# Antibody Fv variants against a Fis-like protein

The target is a putative Fis-like DNA-binding protein from Legionellales.

Target sequence: MTTIGNEAGDTTSSLAASVTQSVQKYFTELKGTDPVDLYQFVLEEIETPLFRAVMEHCKYNQSRAAIMLGISRGTLRTKLRRYFDDKYVGTRD

Starting Fv, with heavy (HC) and light (LC) chains each numbered sequentially: VH: EVQLVQSGAEVKKPGSSVKVSCKASGGTFSDKAFSWVRQAPGQGLEWMGVINTDNGRTNYAQKFQGRVTITADESTSTAYMELSSLRSEDTAVYYCARGFPFSESLHSWGQGTLVTVSS VL: NFMLTQPHSVSESPGKTVTISCTRSSGDIELARVQWYQQRPGSAPTTVIYENNLRSSGVPDRFSGSIDSSSNSASLTISGLKTEDEADYYCQSSVFRGSYLVFGGGTKLTVL

Backbone model:
Amino acid sequence: MTTIGNEAGDTTSSLAASVTQSVQKYFTELKGTDPVDLYQFVLEEIETPLFRAVMEHCKYNQSRAAIMLGISRGTLRTKLRRYFDDKYVGTRD
Amino acid sequence: EVQLVQSGAEVKKPGSSVKVSCKASGGTFSDKAFSWVRQAPGQGLEWMGVINTDNGRTNYAQKFQGRVTITADESTSTAYMELSSLRSEDTAVYYCARGFPFSESLHSWGQGTLVTVSS
Amino acid sequence: NFMLTQPHSVSESPGKTVTISCTRSSGDIELARVQWYQQRPGSAPTTVIYENNLRSSGVPDRFSGSIDSSSNSASLTISGLKTEDEADYYCQSSVFRGSYLVFGGGTKLTVL
Repeated sequence: MTTIGNEAGDTTSSLAASVTQSVQKYFTELKGTDPVDLYQFVLEEIETPLFRAVMEHCKYNQSRAAIMLGISRGTLRTKLRRYFDDKYVGTRD
Repeated sequence: EVQLVQSGAEVKKPGSSVKVSCKASGGTFSDKAFSWVRQAPGQGLEWMGVINTDNGRTNYAQKFQGRVTITADESTSTAYMELSSLRSEDTAVYYCARGFPFSESLHSWGQGTLVTVSS
Repeated sequence: NFMLTQPHSVSESPGKTVTISCTRSSGDIELARVQWYQQRPGSAPTTVIYENNLRSSGVPDRFSGSIDSSSNSASLTISGLKTEDEADYYCQSSVFRGSYLVFGGGTKLTVL
């Protein structure tokens, strides 16, 4: 996913390239039909794995994750409930 | 834990309509997708349609287009499926299922509602 | 407007491994995610695998999912089979953006 720290230093396999390639494939599969809500769809396809990775890295610490993401705790909680229900915001053992 | 509780079994005559409810609890409602899936006796699962509760947009399987209406009521956290012009082949168990927005996955399932269409 | 083809039934002995296939008839399987559902007789389905290879909460790690782009197919693999795994299994995929869901025909798993 990330180009930083790649052993080959390959920037062509970057997150940006992956998004471009995926969107181009979708256009091809739609065979001339225009997608609806493409912006929101792509945003949520990216945000879901991003928040999952950051929450796992932060061991479910929402305050730390919010600082790393550069968003408010309130915003983070709203998105976590949207994408994961209570997995990261509910009571844990 | 998210729970989906559906309305009770129904017996209907051909040509009539049925409206099945699916009340959600234990999670957020207005930022999800609710699908309806049916299963005729001894048969597999058949997707009927979905409502995205954040914008109210619906998509229906072609087979049911024109006969099915899926709605949601945020104030009661309840999704509904109405199927009109019932035929005997519409006899099935109807499930609601809740997924995440724009996600293709269904994570919570209702208990199912048997709809029997007979004269 | 695509189909997902599963074997009608599979069987295997307790402790062994079974793989249930799910082949997509058209469109690239990689552009949509594949889910797997388990249904025991008389019960509602439950979700076992979502997004190709992620296990739902409470699902044992002996359940795994995979995608093979070259055959345009997905697989559910259950290792260490237990009699409680006996159920019908359905794969499911979609057209773009999760707007139209398609289920496979289902596979009856028998554990003997």

Every structure here, and every gain, loss or lack of effect, is a computational estimate rather than a measurement.

## 1. HC T28→S / HC R57→G

HC T28 grazes target R81 and D85, and HC R57 forms a salt bridge with target D37. The mutant ranks lower than the start, which remains the working design. It cannot be placed reliably on the target, but glycine's inability to pair with D37 is a likely cost.

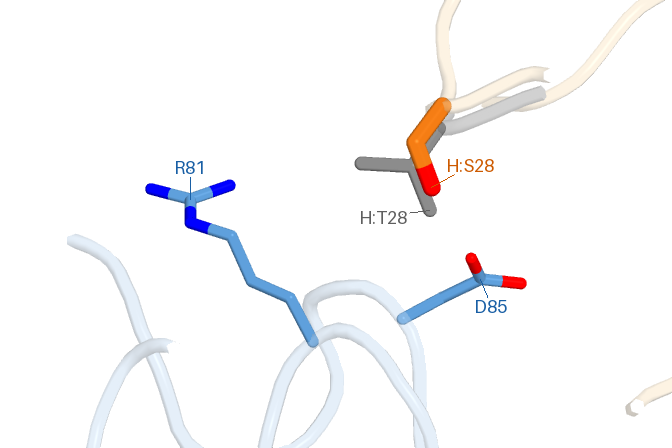
HC T28→S near target R81 and D85, with the old side chain gray, the new one orange and target residues blue. Here and below, any dashes link polar atoms that lie close in one sampled model; the text follows the consensus of the predictions, so the two can differ.

## 2. HC F100→N / HC F102→R

HC F100 lies against target Y83, F84 and D85, and HC F102 against Q40 and E44. The pair is predicted to be neutral and is not kept. HC N100 hydrogen-bonds to the target Y83 backbone, while HC R102 pairs with E44. These polar contacts may offset the lost aromatic packing.

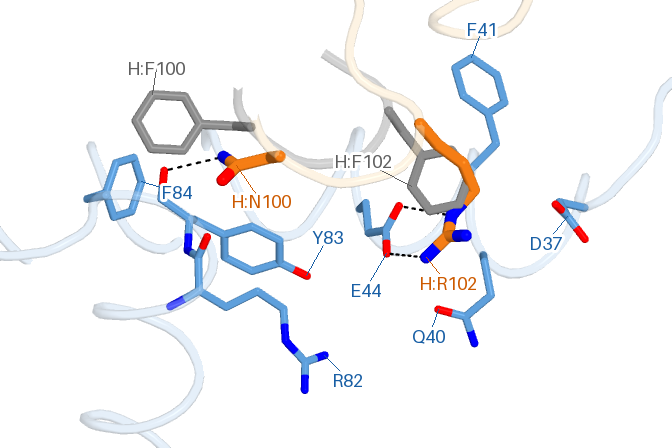
HC F100→N / HC F102→R with target Q40, E44, Y83 and F84.

## 3. HC K32→Q / LC L31→D

HC K32 bonds to target D85 and the R81 backbone. LC L31 rests on target K25 and E29, its backbone hydrogen-bonded to Y26. Predicted binding is much weaker. No dependable structure emerges, though losing a positive charge near target D85 and adding a negative one near E29 could both hurt.

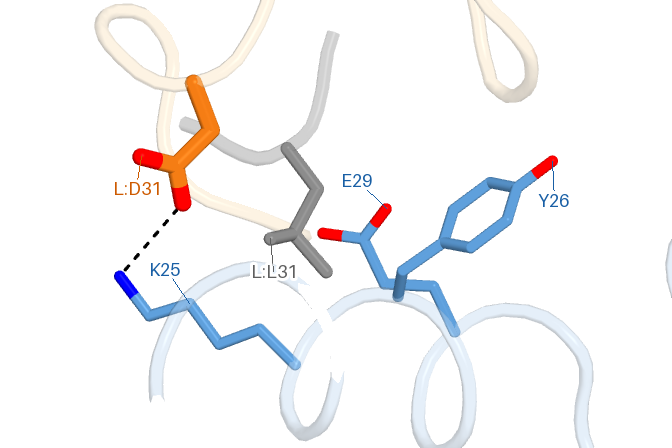
LC L31→D with target K25, Y26 and E29.

## 4. LC G98→I / LC S99→P

Neither of these CDR-L3 residues touches the target consistently. The mutant ranks higher and becomes the working design. The new side chains also lack steady partners, so contacts do not explain the gain. Removing glycine and adding proline may stiffen the loop.

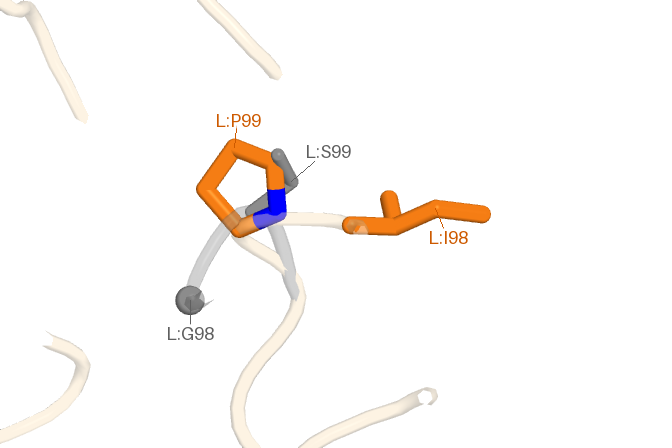
LC G98→I / LC S99→P, with the old binder overlaid on the new pose and no target residue near enough to draw.

## 5. HC D31→N / LC R33→K

HC D31 sits against target R82, and LC R33 pairs with target E45. The substitutions are predicted to be deleterious, although HC N31 hydrogen-bonds to R82 and LC K33 keeps the salt bridge. Possibly the negative charge near R82 matters, or arginine's broader head group suits E45 better.

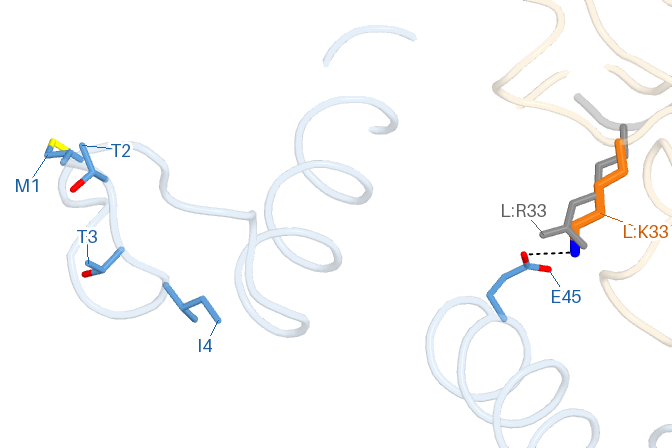
LC R33→K with target E45 and the target's N-terminal residues.

## 6. HC R98→K / HC F102→K

In CDR-H3, R98 forms a salt bridge with target D85, while F102 now covers target D37, Q40, F41 and E44. This mutant ranks far lower, and its placement is uncertain. Lysine may reproduce neither arginine's bonding geometry nor the ring's flat surface.

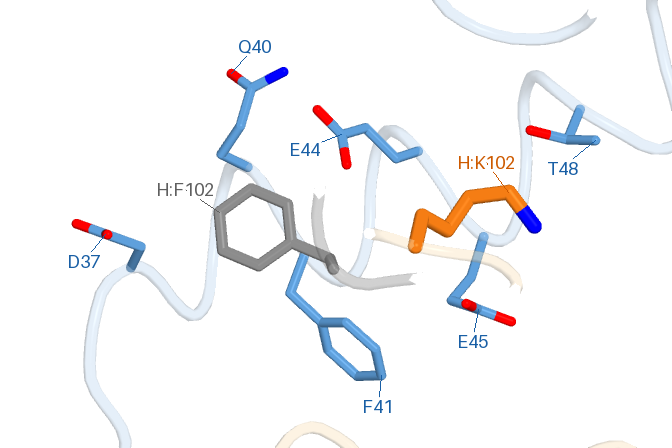
HC F102→K with target D37, Q40, F41 and E44.

## 7. HC P101→Y / LC D28→Y

HC P101 skims target E44 and R82, and LC D28 just reaches target K25. The mutant is predicted to bind more weakly. The tyrosines meet E44 and K25 respectively, but HC F102 loses target E44 and LC L31 loses E29. The added bulk seems to displace useful neighbors.

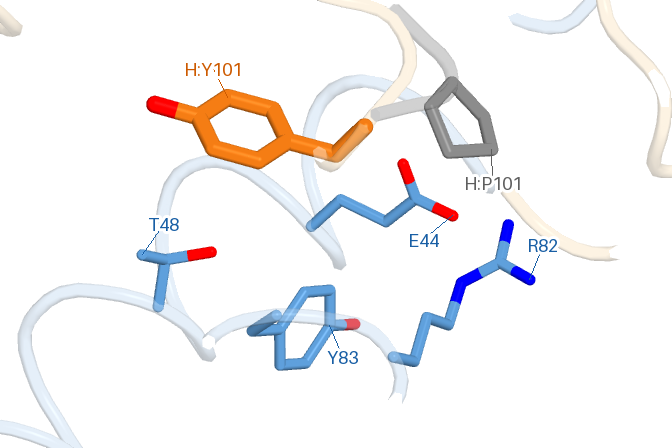
HC P101→Y with target E44, T48, R82 and Y83.

## 8. HC F100→P / LC L31→F

HC F100 spans target R82 through D85, and LC L31 contacts target K25 and E29. The combination is predicted to be beneficial and joins the working design. LC F31 adds packing against target Y26. HC P100 retains only Y83, but HC P101 regains target R82. The aromatic pairing, a better-shaped CDR-H3 or both could be responsible.

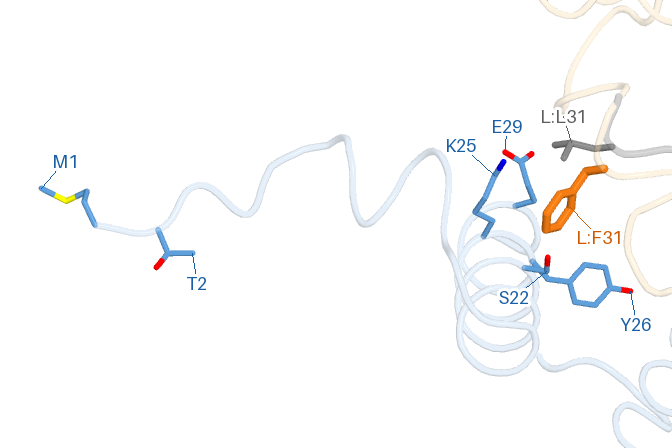
LC L31→F with target S22, K25, Y26 and E29.

## 9. HC F102→Y / LC R97→P

HC F102 touches target D37, Q40 and E44. LC R97 runs along target Y26, P35, D37, L38 and F41 and hydrogen-bonds to the V36 backbone. The mutant is predicted to bind much more tightly, and both substitutions carry forward.

LC P97 gives up D37 and the hydrogen bond but keeps the largely nonpolar partners. HC Y102 and LC P99 now reach target F41, and LC F96 gains E45. A compact, uncharged ring plausibly suits this hydrophobic patch, although the tyrosine's contribution cannot be separated.

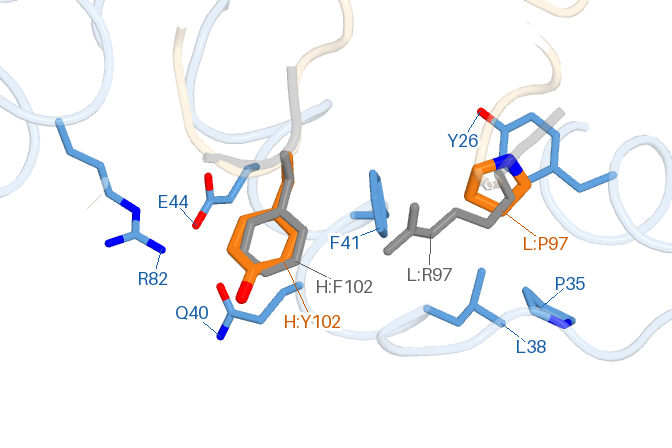
HC F102→Y / LC R97→P with target Y26, P35, L38, Q40, F41 and E44.

## 10. HC N55→Y / LC Y50→D

HC N55 hydrogen-bonds to target D37, and framework residue LC Y50 brushes target R52. The result ranks lower than the working design. Neither replacement holds a target contact, so the lost bond to D37 is a likely contributor.

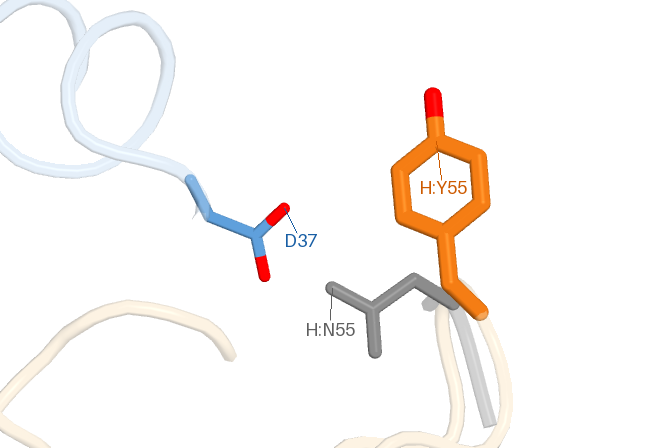
HC N55→Y with target D37.

## 11. HC R98→H / LC F96→Y

HC R98 pairs with target D85, while LC F96 nestles against target Y26, F41 and E45. The predicted effect is strongly deleterious. LC Y96 keeps its partners and adds a hydrogen bond to E45, but HC H98 disengages, and HC K32 loses the target R81 backbone. The shorter, mostly neutral histidine is the likelier cause.

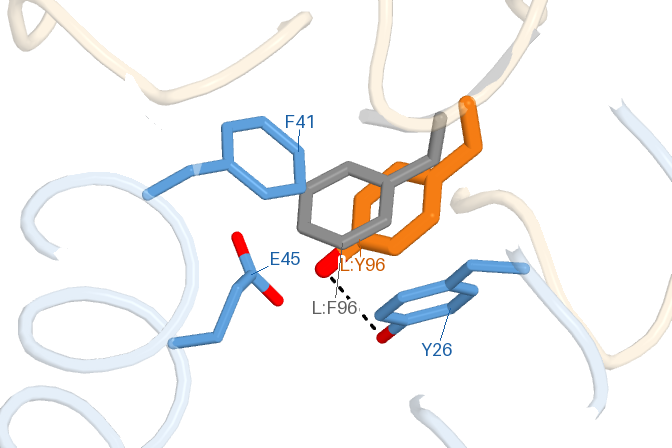
LC F96→Y with target Y26, F41 and E45.

## 12. HC Y102→R / LC G27→L

HC Y102 covers target D37, Q40, F41 and E44, and LC G27 has marginal contact with target E29. The ranking is essentially unchanged, so the working design stays. HC R102 retains Q40 and F41 and forms a salt bridge with E44, while LC L27 leans on E29. These gains may balance losing the ring and the bridge from HC D54 to target R82.

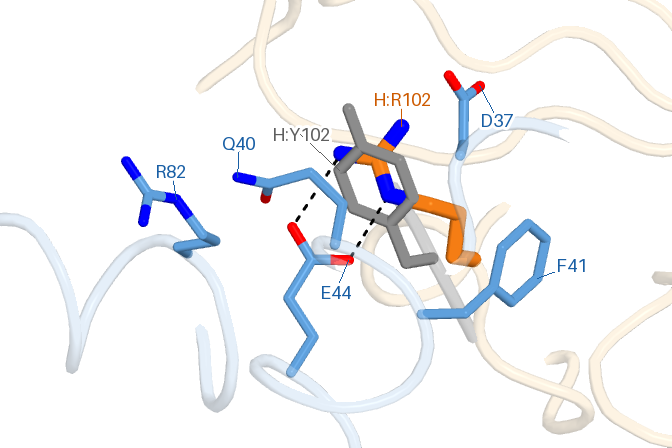
HC Y102→R with target D37, Q40, F41, E44 and R82.

## 13. HC Y102→H / LC D28→R

HC Y102 stretches from target D37 to E44, and LC D28 now pairs with target K25. Much weaker binding is predicted. HC H102 reaches only E44, LC R28 finds no stable partner, and CDR-L3 loses target L30 and L38. A smaller ring and a reversed charge beside K25 may both contribute.

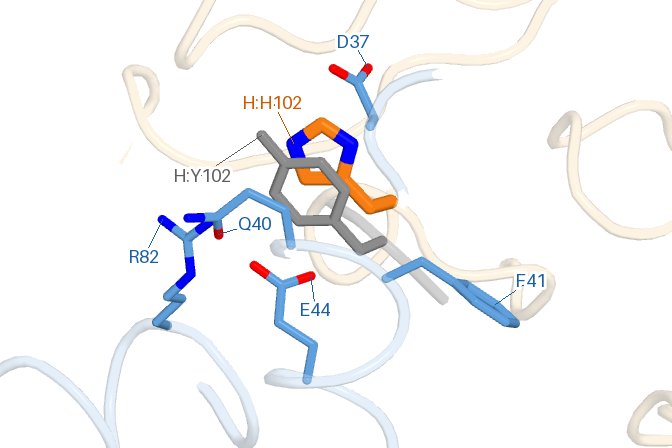
HC Y102→H with target D37, Q40, F41 and E44.

## 14. HC D31→N / LC E51→D

HC D31 contacts target R82, and LC E51 forms a salt bridge with target R52. The mutant ranks lower. LC D51 preserves the bridge, whereas HC N31 only grazes R82. Mutant 5 shares HC D31→N, which suggests, without isolating it, that the acid is preferred there.

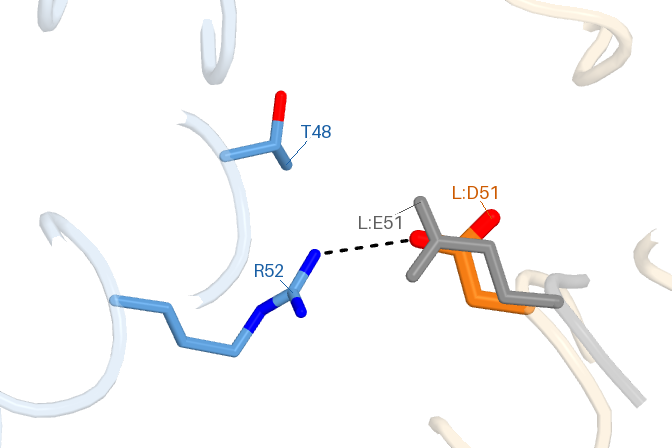
LC E51→D with target T48 and R52.

## 15. HC K32→E / HC Y102→K

HC K32 hydrogen-bonds to the target R81 backbone, and HC Y102 lies over target D37, Q40, F41 and E44. The pair is predicted to be highly deleterious, and no trustworthy complex results. Glutamate could be repelled by target D85, and lysine may again be a poor stand-in for a ring.

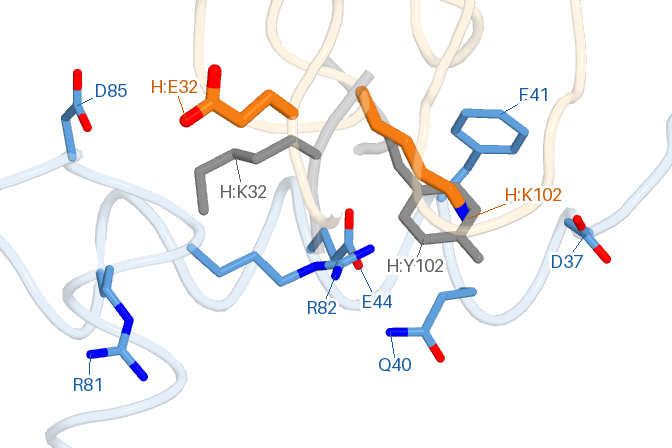
HC K32→E / HC Y102→K with target Q40, F41, E44, R81 and D85.

## 16. HC P101→Y / HC Y102→L

HC P101 rests on target R82, and HC Y102 on the patch around target Q40. This mutant ranks far lower. HC Y101 contacts Q40 and R82, HC L102 keeps only F41, and LC P97 loses target P35 and L38. As in mutant 7, tyrosine at HC 101 may crowd its neighbor, and leucine offers less surface.

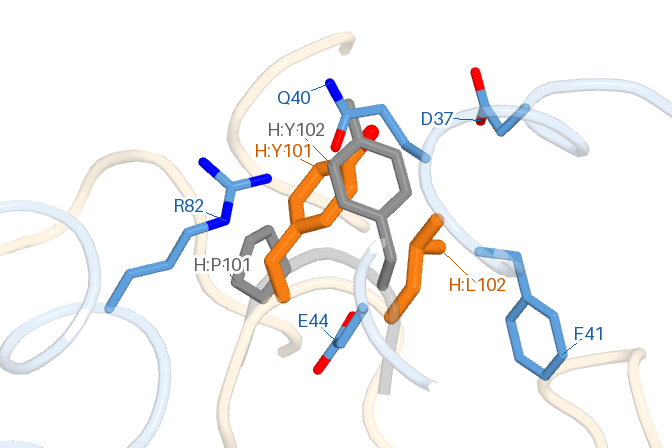
HC P101→Y / HC Y102→L with target Q40, F41, E44 and R82.

## 17. LC F31→L / LC P97→N

LC F31 touches target K25 and Y26, while LC P97 sits among target Y26, P35, L38 and F41. The mutant is predicted to bind more weakly. Both positions lose Y26, and LC N97 keeps only F41 while bonding to the target V36 backbone. That bond apparently cannot repay the lost nonpolar packing.

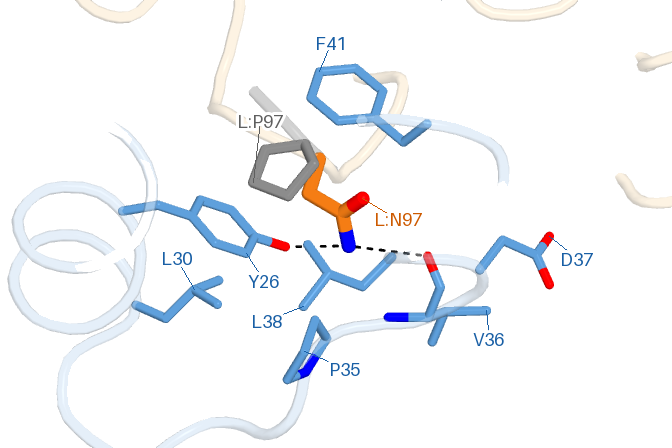
LC P97→N with target Y26, P35, V36, L38 and F41.

## Final design and what the predictions favor

Mutant 9 is the overall best and ranks far higher than the start. It carries HC F100→P / HC F102→Y / LC L31→F / LC R97→P / LC G98→I / LC S99→P.

Final sequence: VH: EVQLVQSGAEVKKPGSSVKVSCKASGGTFSDKAFSWVRQAPGQGLEWMGVINTDNGRTNYAQKFQGRVTITADESTSTAYMELSSLRSEDTAVYYCARGPPYSESLHSWGQGTLVTVSS VL: NFMLTQPHSVSESPGKTVTISCTRSSGDIEFARVQWYQQRPGSAPTTVIYENNLRSSGVPDRFSGSIDSSSNSASLTISGLKTEDEADYYCQSSVFPIPYLVFGGGTKLTVL

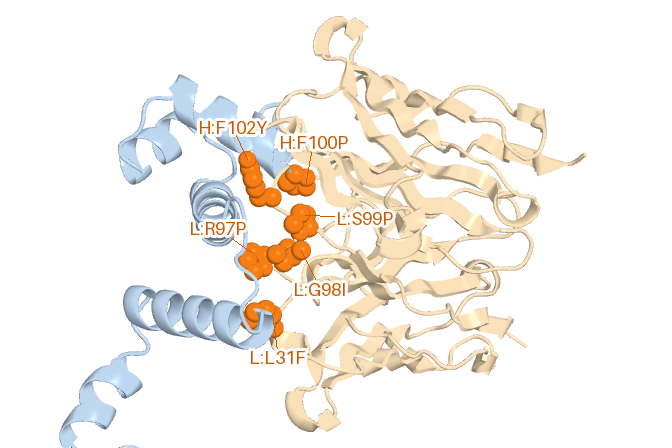
The final complex, with the target pale blue, the binder pale orange and side chains that differ from the start as orange spheres.

Because substitutions come in pairs, preferences at single positions are inferred. The predictions favor nonpolar coverage of target Y26, L30, P35, L38 and F41, supplied by aromatic rings at LC 31 and 96 and proline-isoleucine-proline at LC 97 to 99. In CDR-H3, they favor compact prolines at 100 and 101, followed by tyrosine reaching across target Q40, F41 and E44. Arginine appears tolerated at HC 102, whereas mutants carrying lysine, histidine or leucine there rank far lower.

Around this core, the favored design matches the target's polar groups. HC R98 meets target D85, HC K32 the R81 backbone, HC N55 and R57 meet D37, and HC D31 and D54 meet R82. LC D28, R33 and E51 pair with target K25, E45 and R52 respectively. The predictions argue against removing or reversing these charges, placing a bulky ring at HC 101, or trading the nonpolar packing at LC 97 for a hydrogen bond.